The target was an HTH gntR-type domain-containing protein from the Terrabacteria group.

Target sequence: MSGTVHPDNKPLFIQIKEKIEDQIVNDLLLEGEQVPSTTQLSQFYKINHITVLKGINLLVDAGLIYKKRGVGMFVAEGAKEMLLRTRKSAFAEHYVVPMVQEADKLGLSTDELFQIITQLKGSDPHES

Starting minibinder: SPEPEEPLEALFSIFSRFDDDLSEQFEYIKRLFRSREPEDMQEGLDRLVELYRRFIRKTGGGDLEKIDRAEDSLLELLDFVEEVAAERERRRQ

Computed backbone of the complex, before any changes:
């Protein structure tokens, strides 16, 4: 049930990984804090244990969480900084490269791009 | 390269403490992994997950050391299944 109600194209184990990462980035799970167990996550999200385990293992392999044998899993020191650095690097690849490629196709100059960026990034949130 | 026998024996050791006769079931599961067929290995994983759920239910989730060992063994088996799948894909190319 839980694994089949999501129409998006991401594998469920990636979705679990990203939910935990978002909690770290948003300070809902602090460095050194205990991460919910695989059983707790499986029950909460109603997802098969092996799927949860696979997602958790990606976080362990990335060094974002670590296991204390016989105790549980914990957010690693520096995990939030690591995630932010990775997201900033991926930002260039996923958003800036395609933007530049499209701008080249449209004949937009570098100055025109910078004006658009400056206007948007400096904009007041009330502009929506 | 990963081999399925060690993690399977570890799981058998952990699960059999609850005195259901699991020997026949584990021999069947071993044959599923030895076949190296994707459908058989997936069935093997599904059966191991059900045994793991029974283990958690019967222990109340309180034996964290055995839970850690069982989860490590399940991950080793998952790695084995994925390696076999990758090998088959390389041979098809």

All structures and outcomes described here were computed, so each verdict reflects a prediction rather than a measured affinity.

## Variant 1: E71Q

In the E71Q variant, predicted recognition of the target was far poorer than in the starting design, which remained the template (the best design so far, on which each variant was built). Binder E71, on helix 4, had hydrogen-bonded to target T38 and packed against T38 and L53. With glutamine, the binder could not be placed reliably on the target. The two side chains are close in size, which suggested that the carboxylate itself mattered.

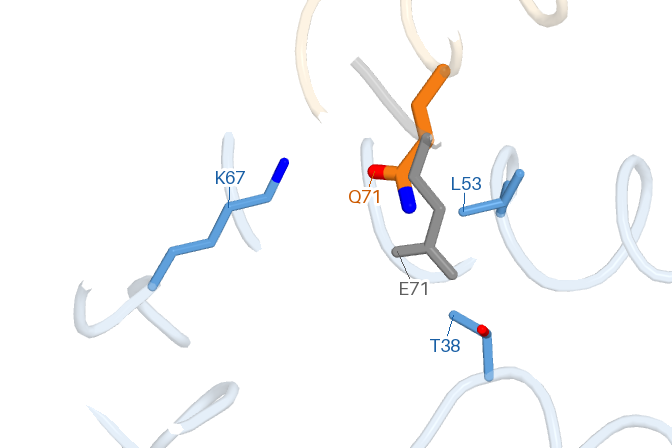
E71Q, with the old side chain in gray, the new one in orange and target T38, L53 and K67 in blue. Each close-up shows one of several predicted models, with close polar atoms joined by dashes; the description keeps to bonds found in a majority of the models.

## Variant 2: Y52R

Binding to the target after Y52R was predicted to be greatly reduced. The template's tyrosine, on helix 3, had rested against target H49, whereas the arginine variant had no well-defined binding mode. A flexible, positively charged side chain was probably a poor substitute for a flat ring beside that histidine. The template kept Y52.

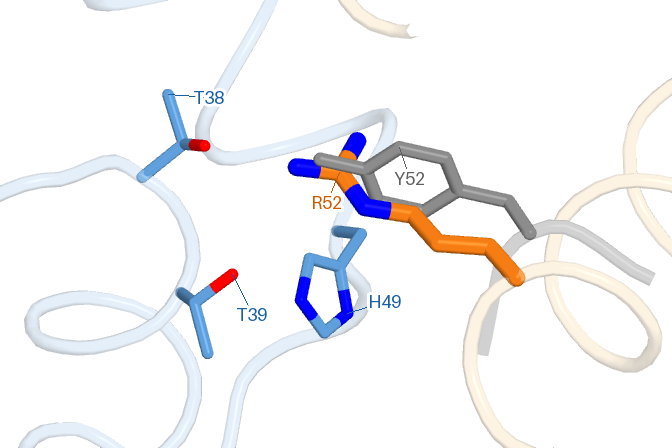
Y52R, overlaid on the template's pose, with target T38, T39 and H49.

## Variant 3: L64Y

If L64Y was made, the binder was expected to bind the target far worse. Binder L64, on helix 4, had lain against G70 and V71 in a target loop. No convincing complex emerged with tyrosine, perhaps because its long, rigid ring fitted that loop less well than leucine did. The mutation was dropped.

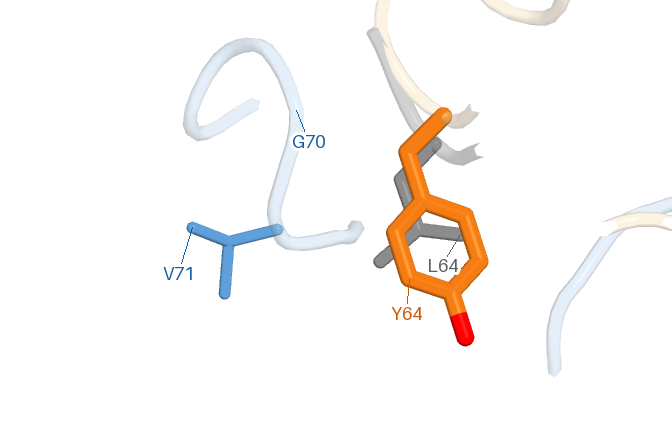
L64Y beside target G70 and V71.

## Variant 4: D68T

Much weaker binding to the target was computed for D68T. Binder D68, on helix 4, had formed a hydrogen bond with the backbone of target G70, and with threonine the binder's placement became uncertain. A bond to backbone demands precise reach and orientation, which the shorter, uncharged threonine may have been unable to supply. D68 stayed in the template.

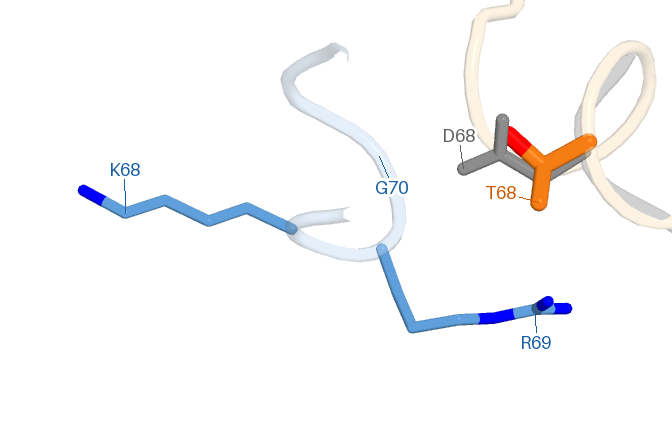
D68T, superimposed on the template's pose, with target K68, R69 and G70.

## Variant 5: D68H and E71P

When D68H and E71P were modeled together, the complex with the target was strongly destabilized. The pair replaced the binder side chains that had hydrogen-bonded to the target's G70 backbone and to T38, and no dependable docking remained. Proline also tends to break helices and could have distorted helix 4. The loss could not be assigned to either mutation alone, and neither was kept.

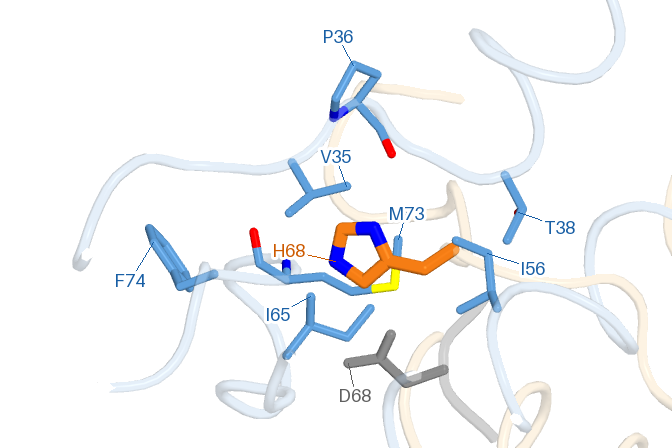
D68H, with the variant laid onto the template's pose, among target residues including V35, P36, T38 and M73.

## Variant 6: L75E

L75E was predicted to strongly disfavor complex formation. Binder L75, on helix 4, had packed against L53 and N57 on a target helix, while the glutamate variant found no clear position on the target. Putting a charge against target L53 probably traded hydrophobic contact for the cost of stripping water from a carboxylate. The template retained leucine.

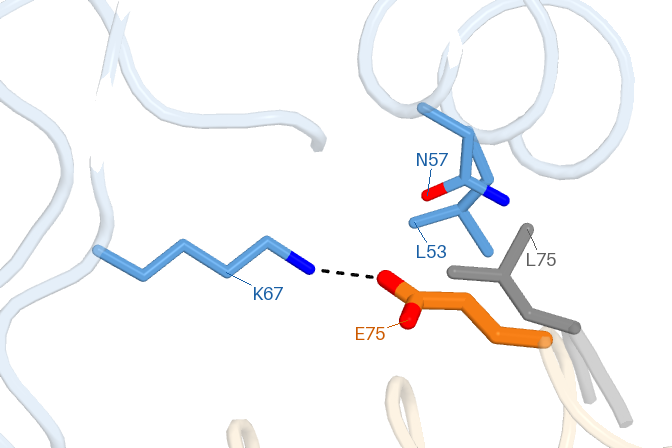
L75E with target L53, N57 and K67.

## Variant 7: S1G

In the S1G variant, predicted recognition of the target was about equal to that of the template. The position lay in a loop at the binder's N-terminus, and neither serine nor glycine made a lasting contact with the target, so there was presumably little to gain or lose. The mutation was not carried forward.

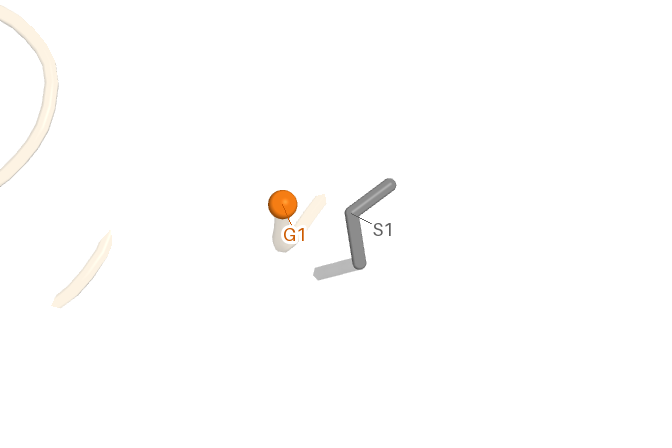
S1G, with no target residue near enough to be shown.

## Variant 8: A10I

Predicted binding to the target after A10I was essentially unchanged. On binder helix 1, neither alanine nor the larger isoleucine engaged the target consistently. Extra hydrophobic bulk apparently offered nothing at a position outside the interface, and the starting design remained the template.

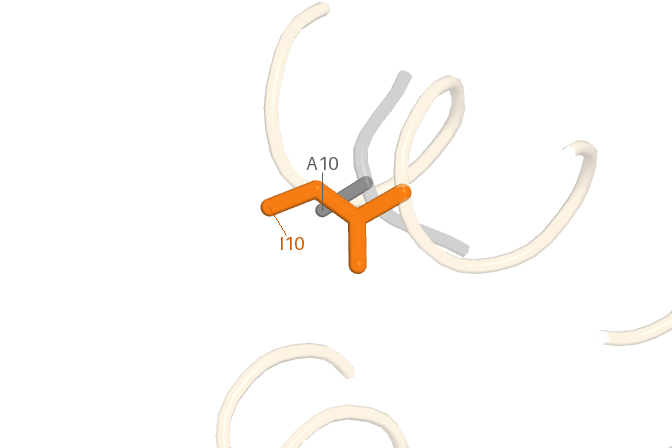
A10I, with no target residue within drawing distance.

## Variant 9: Y52F and R53E

If Y52F and R53E were made together, the binder was expected to bind the target far better. This variant became the template, and both helix 3 mutations were carried forward.

The local contacts changed little. Binder F52 sat against target H49 as the tyrosine had, and binder E53, like the arginine before it, only grazed that histidine. On helix 4, binder E71 gained a hydrogen bond to target H49 and stopped packing against target T38. Removing the hydroxyl may have let the ring settle better, or reversing the charge may have made the histidine's surroundings more favorable. Neither mutation was tried alone, so the credit belonged to the pair.

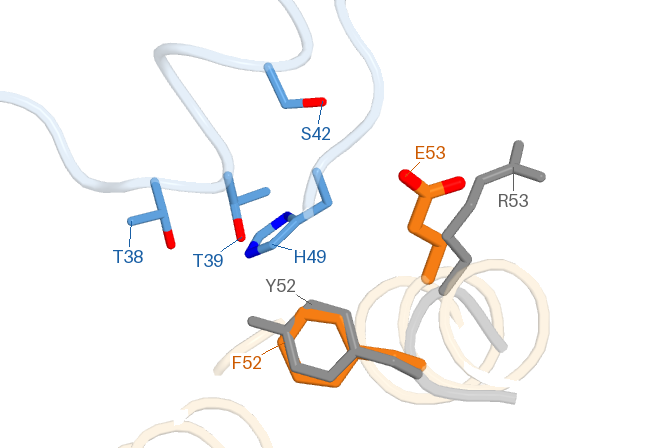
Y52F and R53E with target T38, T39, S42 and H49.

## Variant 10: L64V

Weaker binding to the target was computed for L64V than for the new template. Valine still touched target G70 and V71, so no lost partner explained the decline. Being shorter and branched close to the backbone, it may have met the loop less snugly or suited helix 4 less well. L64 was retained.

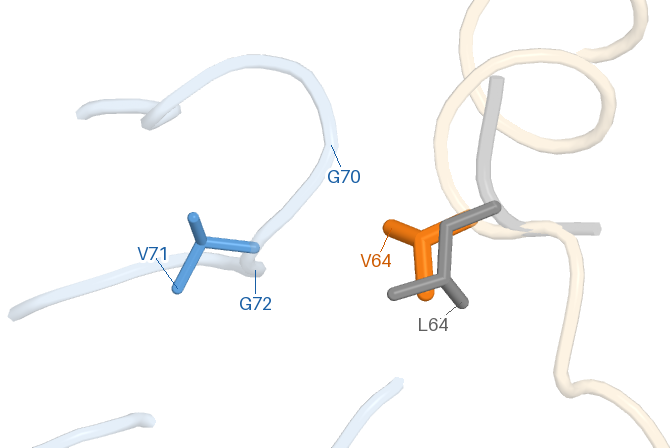
L64V next to target G70, V71 and G72.

## Variant 11: L75Q

When L75Q was modeled, the complex with the target was greatly destabilized. Glutamine formed a hydrogen bond to target N57 but gave up leucine's packing against target L53 and N57. Elsewhere, binder E71 regained its packing with target T38. The new polar bond seemed poor compensation for the nonpolar contact, in keeping with the L75E result, and the template was left as it was.

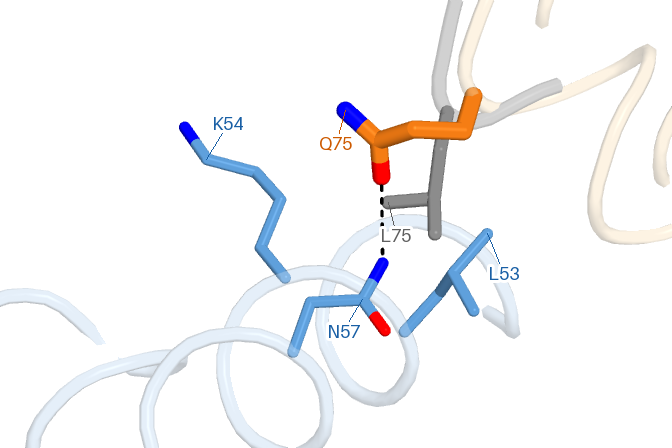
L75Q with target L53, K54 and N57.

## Variant 12: F52Q

By prediction, F52Q heavily disfavored complex formation. Phenylalanine had packed against target H49, whereas glutamine hardly reached it, and a contact picked up between binder L74 and target I50 did not make up the difference. Together with Y52R, this pointed to a preference for an aromatic ring beside the histidine. F52 stayed.

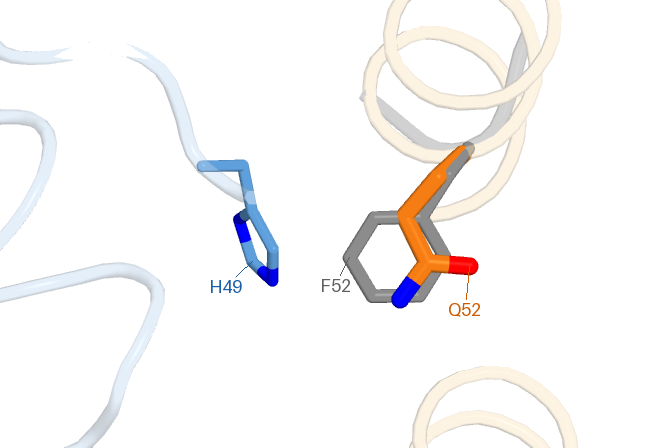
F52Q beside target H49.

## Variant 13: L64Y

In the L64Y variant of the template carrying Y52F and R53E, predicted recognition of the target was poorer than in that template. Tyrosine kept the contact with target G70 but lost the one with target V71. Unlike in variant 3, the binder still had a defined position, possibly because the improved template could better absorb a poor fit. With valine also behind, leucine appeared to have the most suitable size and shape, and it was kept.

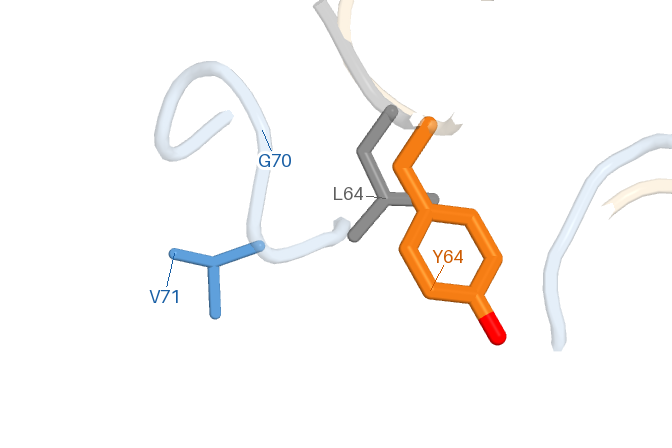
L64Y with target G70 and V71.

## Variant 14: L75V

Binding to the target after L75V was computed to be sharply reduced. Valine still met target L53 and N57, and packing even appeared elsewhere: binder E65 with target R69, binder E71 with target T38, and binder L74 with target I50. The contacts therefore did not account for the loss. Leucine's longer reach or greater helix propensity may have mattered as well as its hydrophobicity. The mutation was discarded.

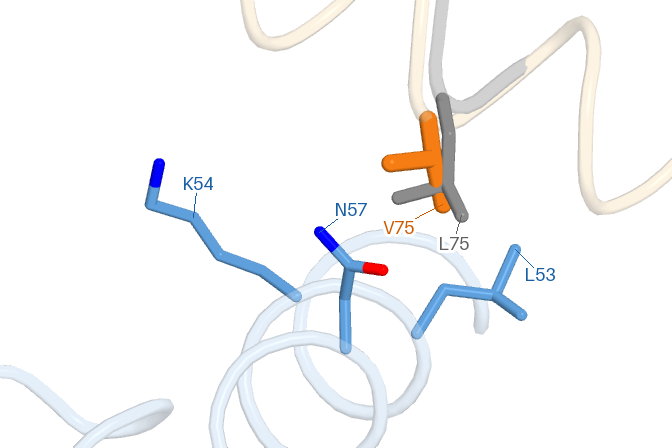
L75V near target L53, K54 and N57.

## Variant 15: R69D

If R69D was made, the binder was expected to bind the target better. Binder R69, on helix 4, had only brushed a target loop arginine that happened to share its number. The new aspartate formed a salt bridge with this target R69. Binder D72 lost its own salt bridge to that arginine, while binder E65 came to pack against it. Replacing a like charge with an opposite one plausibly turned repulsion into attraction. R69D joined Y52F and R53E in the template.

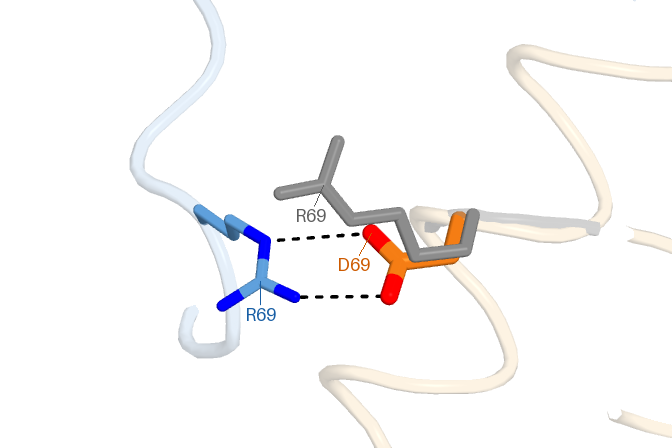
The binder's R69D mutation beside target R69.

## Variant 16: D68N and D72Q

Far weaker binding to the target was computed for D68N combined with D72Q. In the template, binder D68 had leaned on target R69 and hydrogen-bonded to the target's G70 backbone, while binder D72 had formed a salt bridge with target K67. With both acids replaced by neutral amides, no reliable bound arrangement was found. Helix 4 probably needed negative charge opposite this basic stretch, although the effects of the two mutations could not be separated. Neither was kept.

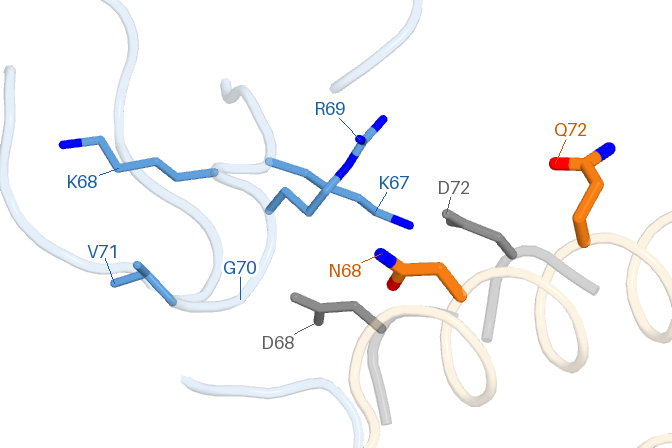
D68N and D72Q with target K67, K68, R69, G70 and V71.

## Variant 17: L75F

When L75F was modeled, the complex with the target was destabilized. Phenylalanine contacted target L53 and N57 just as leucine had, leaving no obvious cause. The setback was smaller than those of glutamate, glutamine and valine against their own templates. A large nonpolar side chain may have covered the patch adequately, with the rigid ring fitting less well than leucine. L75 remained.

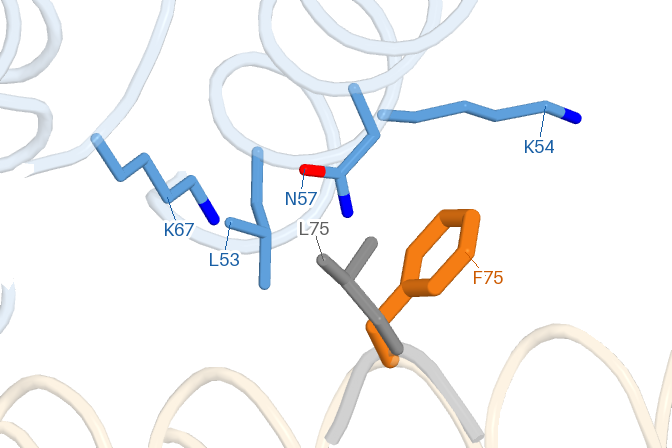
L75F among target L53, K54, N57 and K67.

## Variant 18: E71S

E71S was expected to disfavor complex formation by a wide margin. In this template, binder E71 had hydrogen-bonded to target T38 and H49 and packed against target T38 and L53. Serine preserved only the L53 contact, presumably being too short to reach the polar partners. Since the similarly sized glutamine had also fared badly in place of glutamate, both length and charge seemed to count. The template kept E71.

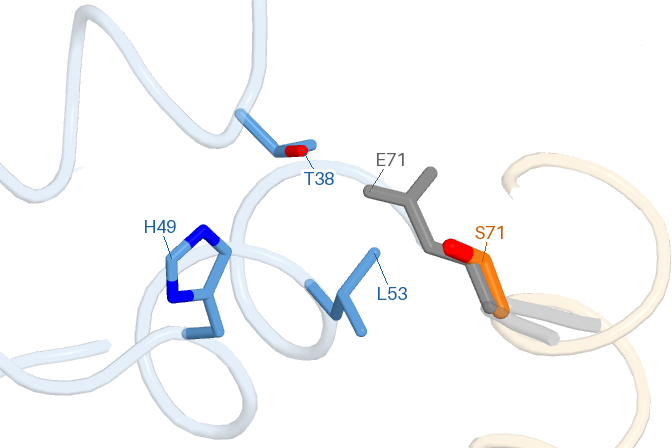
E71S with target T38, H49 and L53.

## Variant 19: V49N

In the V49N variant, predicted recognition of the target was improved over the template, and the mutation was carried forward. Binder V49, on helix 3, had simply rested against target I50. Asparagine kept that contact, extended it to target N48, and hydrogen-bonded to the backbone of target H49 and I50. Those residues lay at the start of a target helix, where backbone NH groups typically lack partners, so the asparagine may have acted as a cap.

Other contacts shifted too. Binder L45 and L74 gained packing with target I50, and binder E71 formed a salt bridge with target K67, while binder E65 lost its packing and salt bridge with target R69.

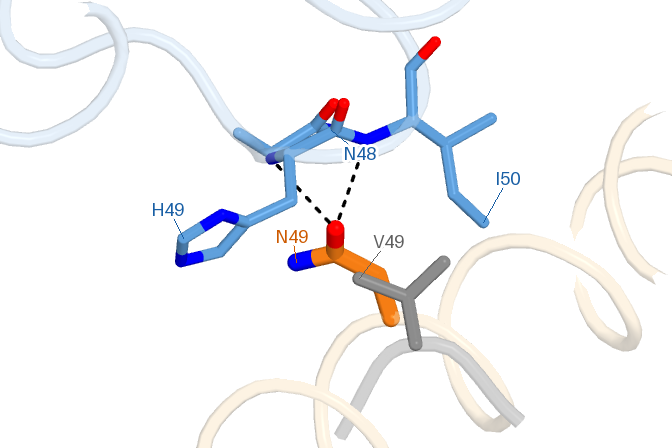
The binder's V49N mutation with target N48, H49 and I50.

## The final design

The best design overall was variant 19, which carried V49N, Y52F, R53E and R69D. Its predicted binding was far better than that of the starting design, and its interface was modeled with confidence.

Final sequence: SPEPEEPLEALFSIFSRFDDDLSEQFEYIKRLFRSREPEDMQEGLDRLNELFERFIRKTGGGDLEKIDDAEDSLLELLDFVEEVAAERERRRQ

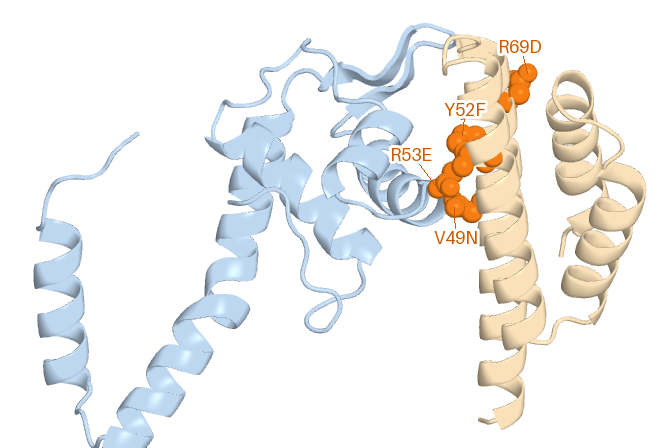
The whole final complex, with the target in pale blue, the binder in pale orange and the side chains that differ from the starting design as orange spheres.

## What the predictions favored

Binder helices 3 and 4 carried the interface, and the mutations at the N-terminus and on helix 1 made no appreciable difference. On helix 3, the predictions favored asparagine over valine at position 49, where it could bond to the backbone of target H49 and I50. They also favored an aromatic ring at position 52 against target H49. Phenylalanine there did best, but its advantage over tyrosine was seen only together with glutamate at binder position 53.

On helix 4, the predictions favored acidic side chains opposite the target's basic stretch. In the final model, binder D68 bonded to the target's G70 backbone, binder D69 paired with target R69, and binder E71 and D72 paired with target K67, with E71 also hydrogen-bonding to target T38. Single mutations supported the choices at binder positions 68, 69 and 71, whereas D72 was changed only alongside D68.

On either side of these acids, leucine was preferred at binder position 64, against target G70 and V71, and at position 75, against target L53 and N57. Binder L45, L74 and L78 gathered around target I50, and binder E82 formed a salt bridge with target K54, but these positions were never varied, so their preferences remained untested.

The predictions argued against replacing the acids at binder positions 68 and 71, placing a positive charge opposite target R69, or exchanging the ring at binder position 52 for a flexible polar chain. They also argued against polar side chains at binder position 75, and against swapping the leucine at 64 or 75 for a smaller valine or a bulkier aromatic residue, even when the replacement still touched the same target residues.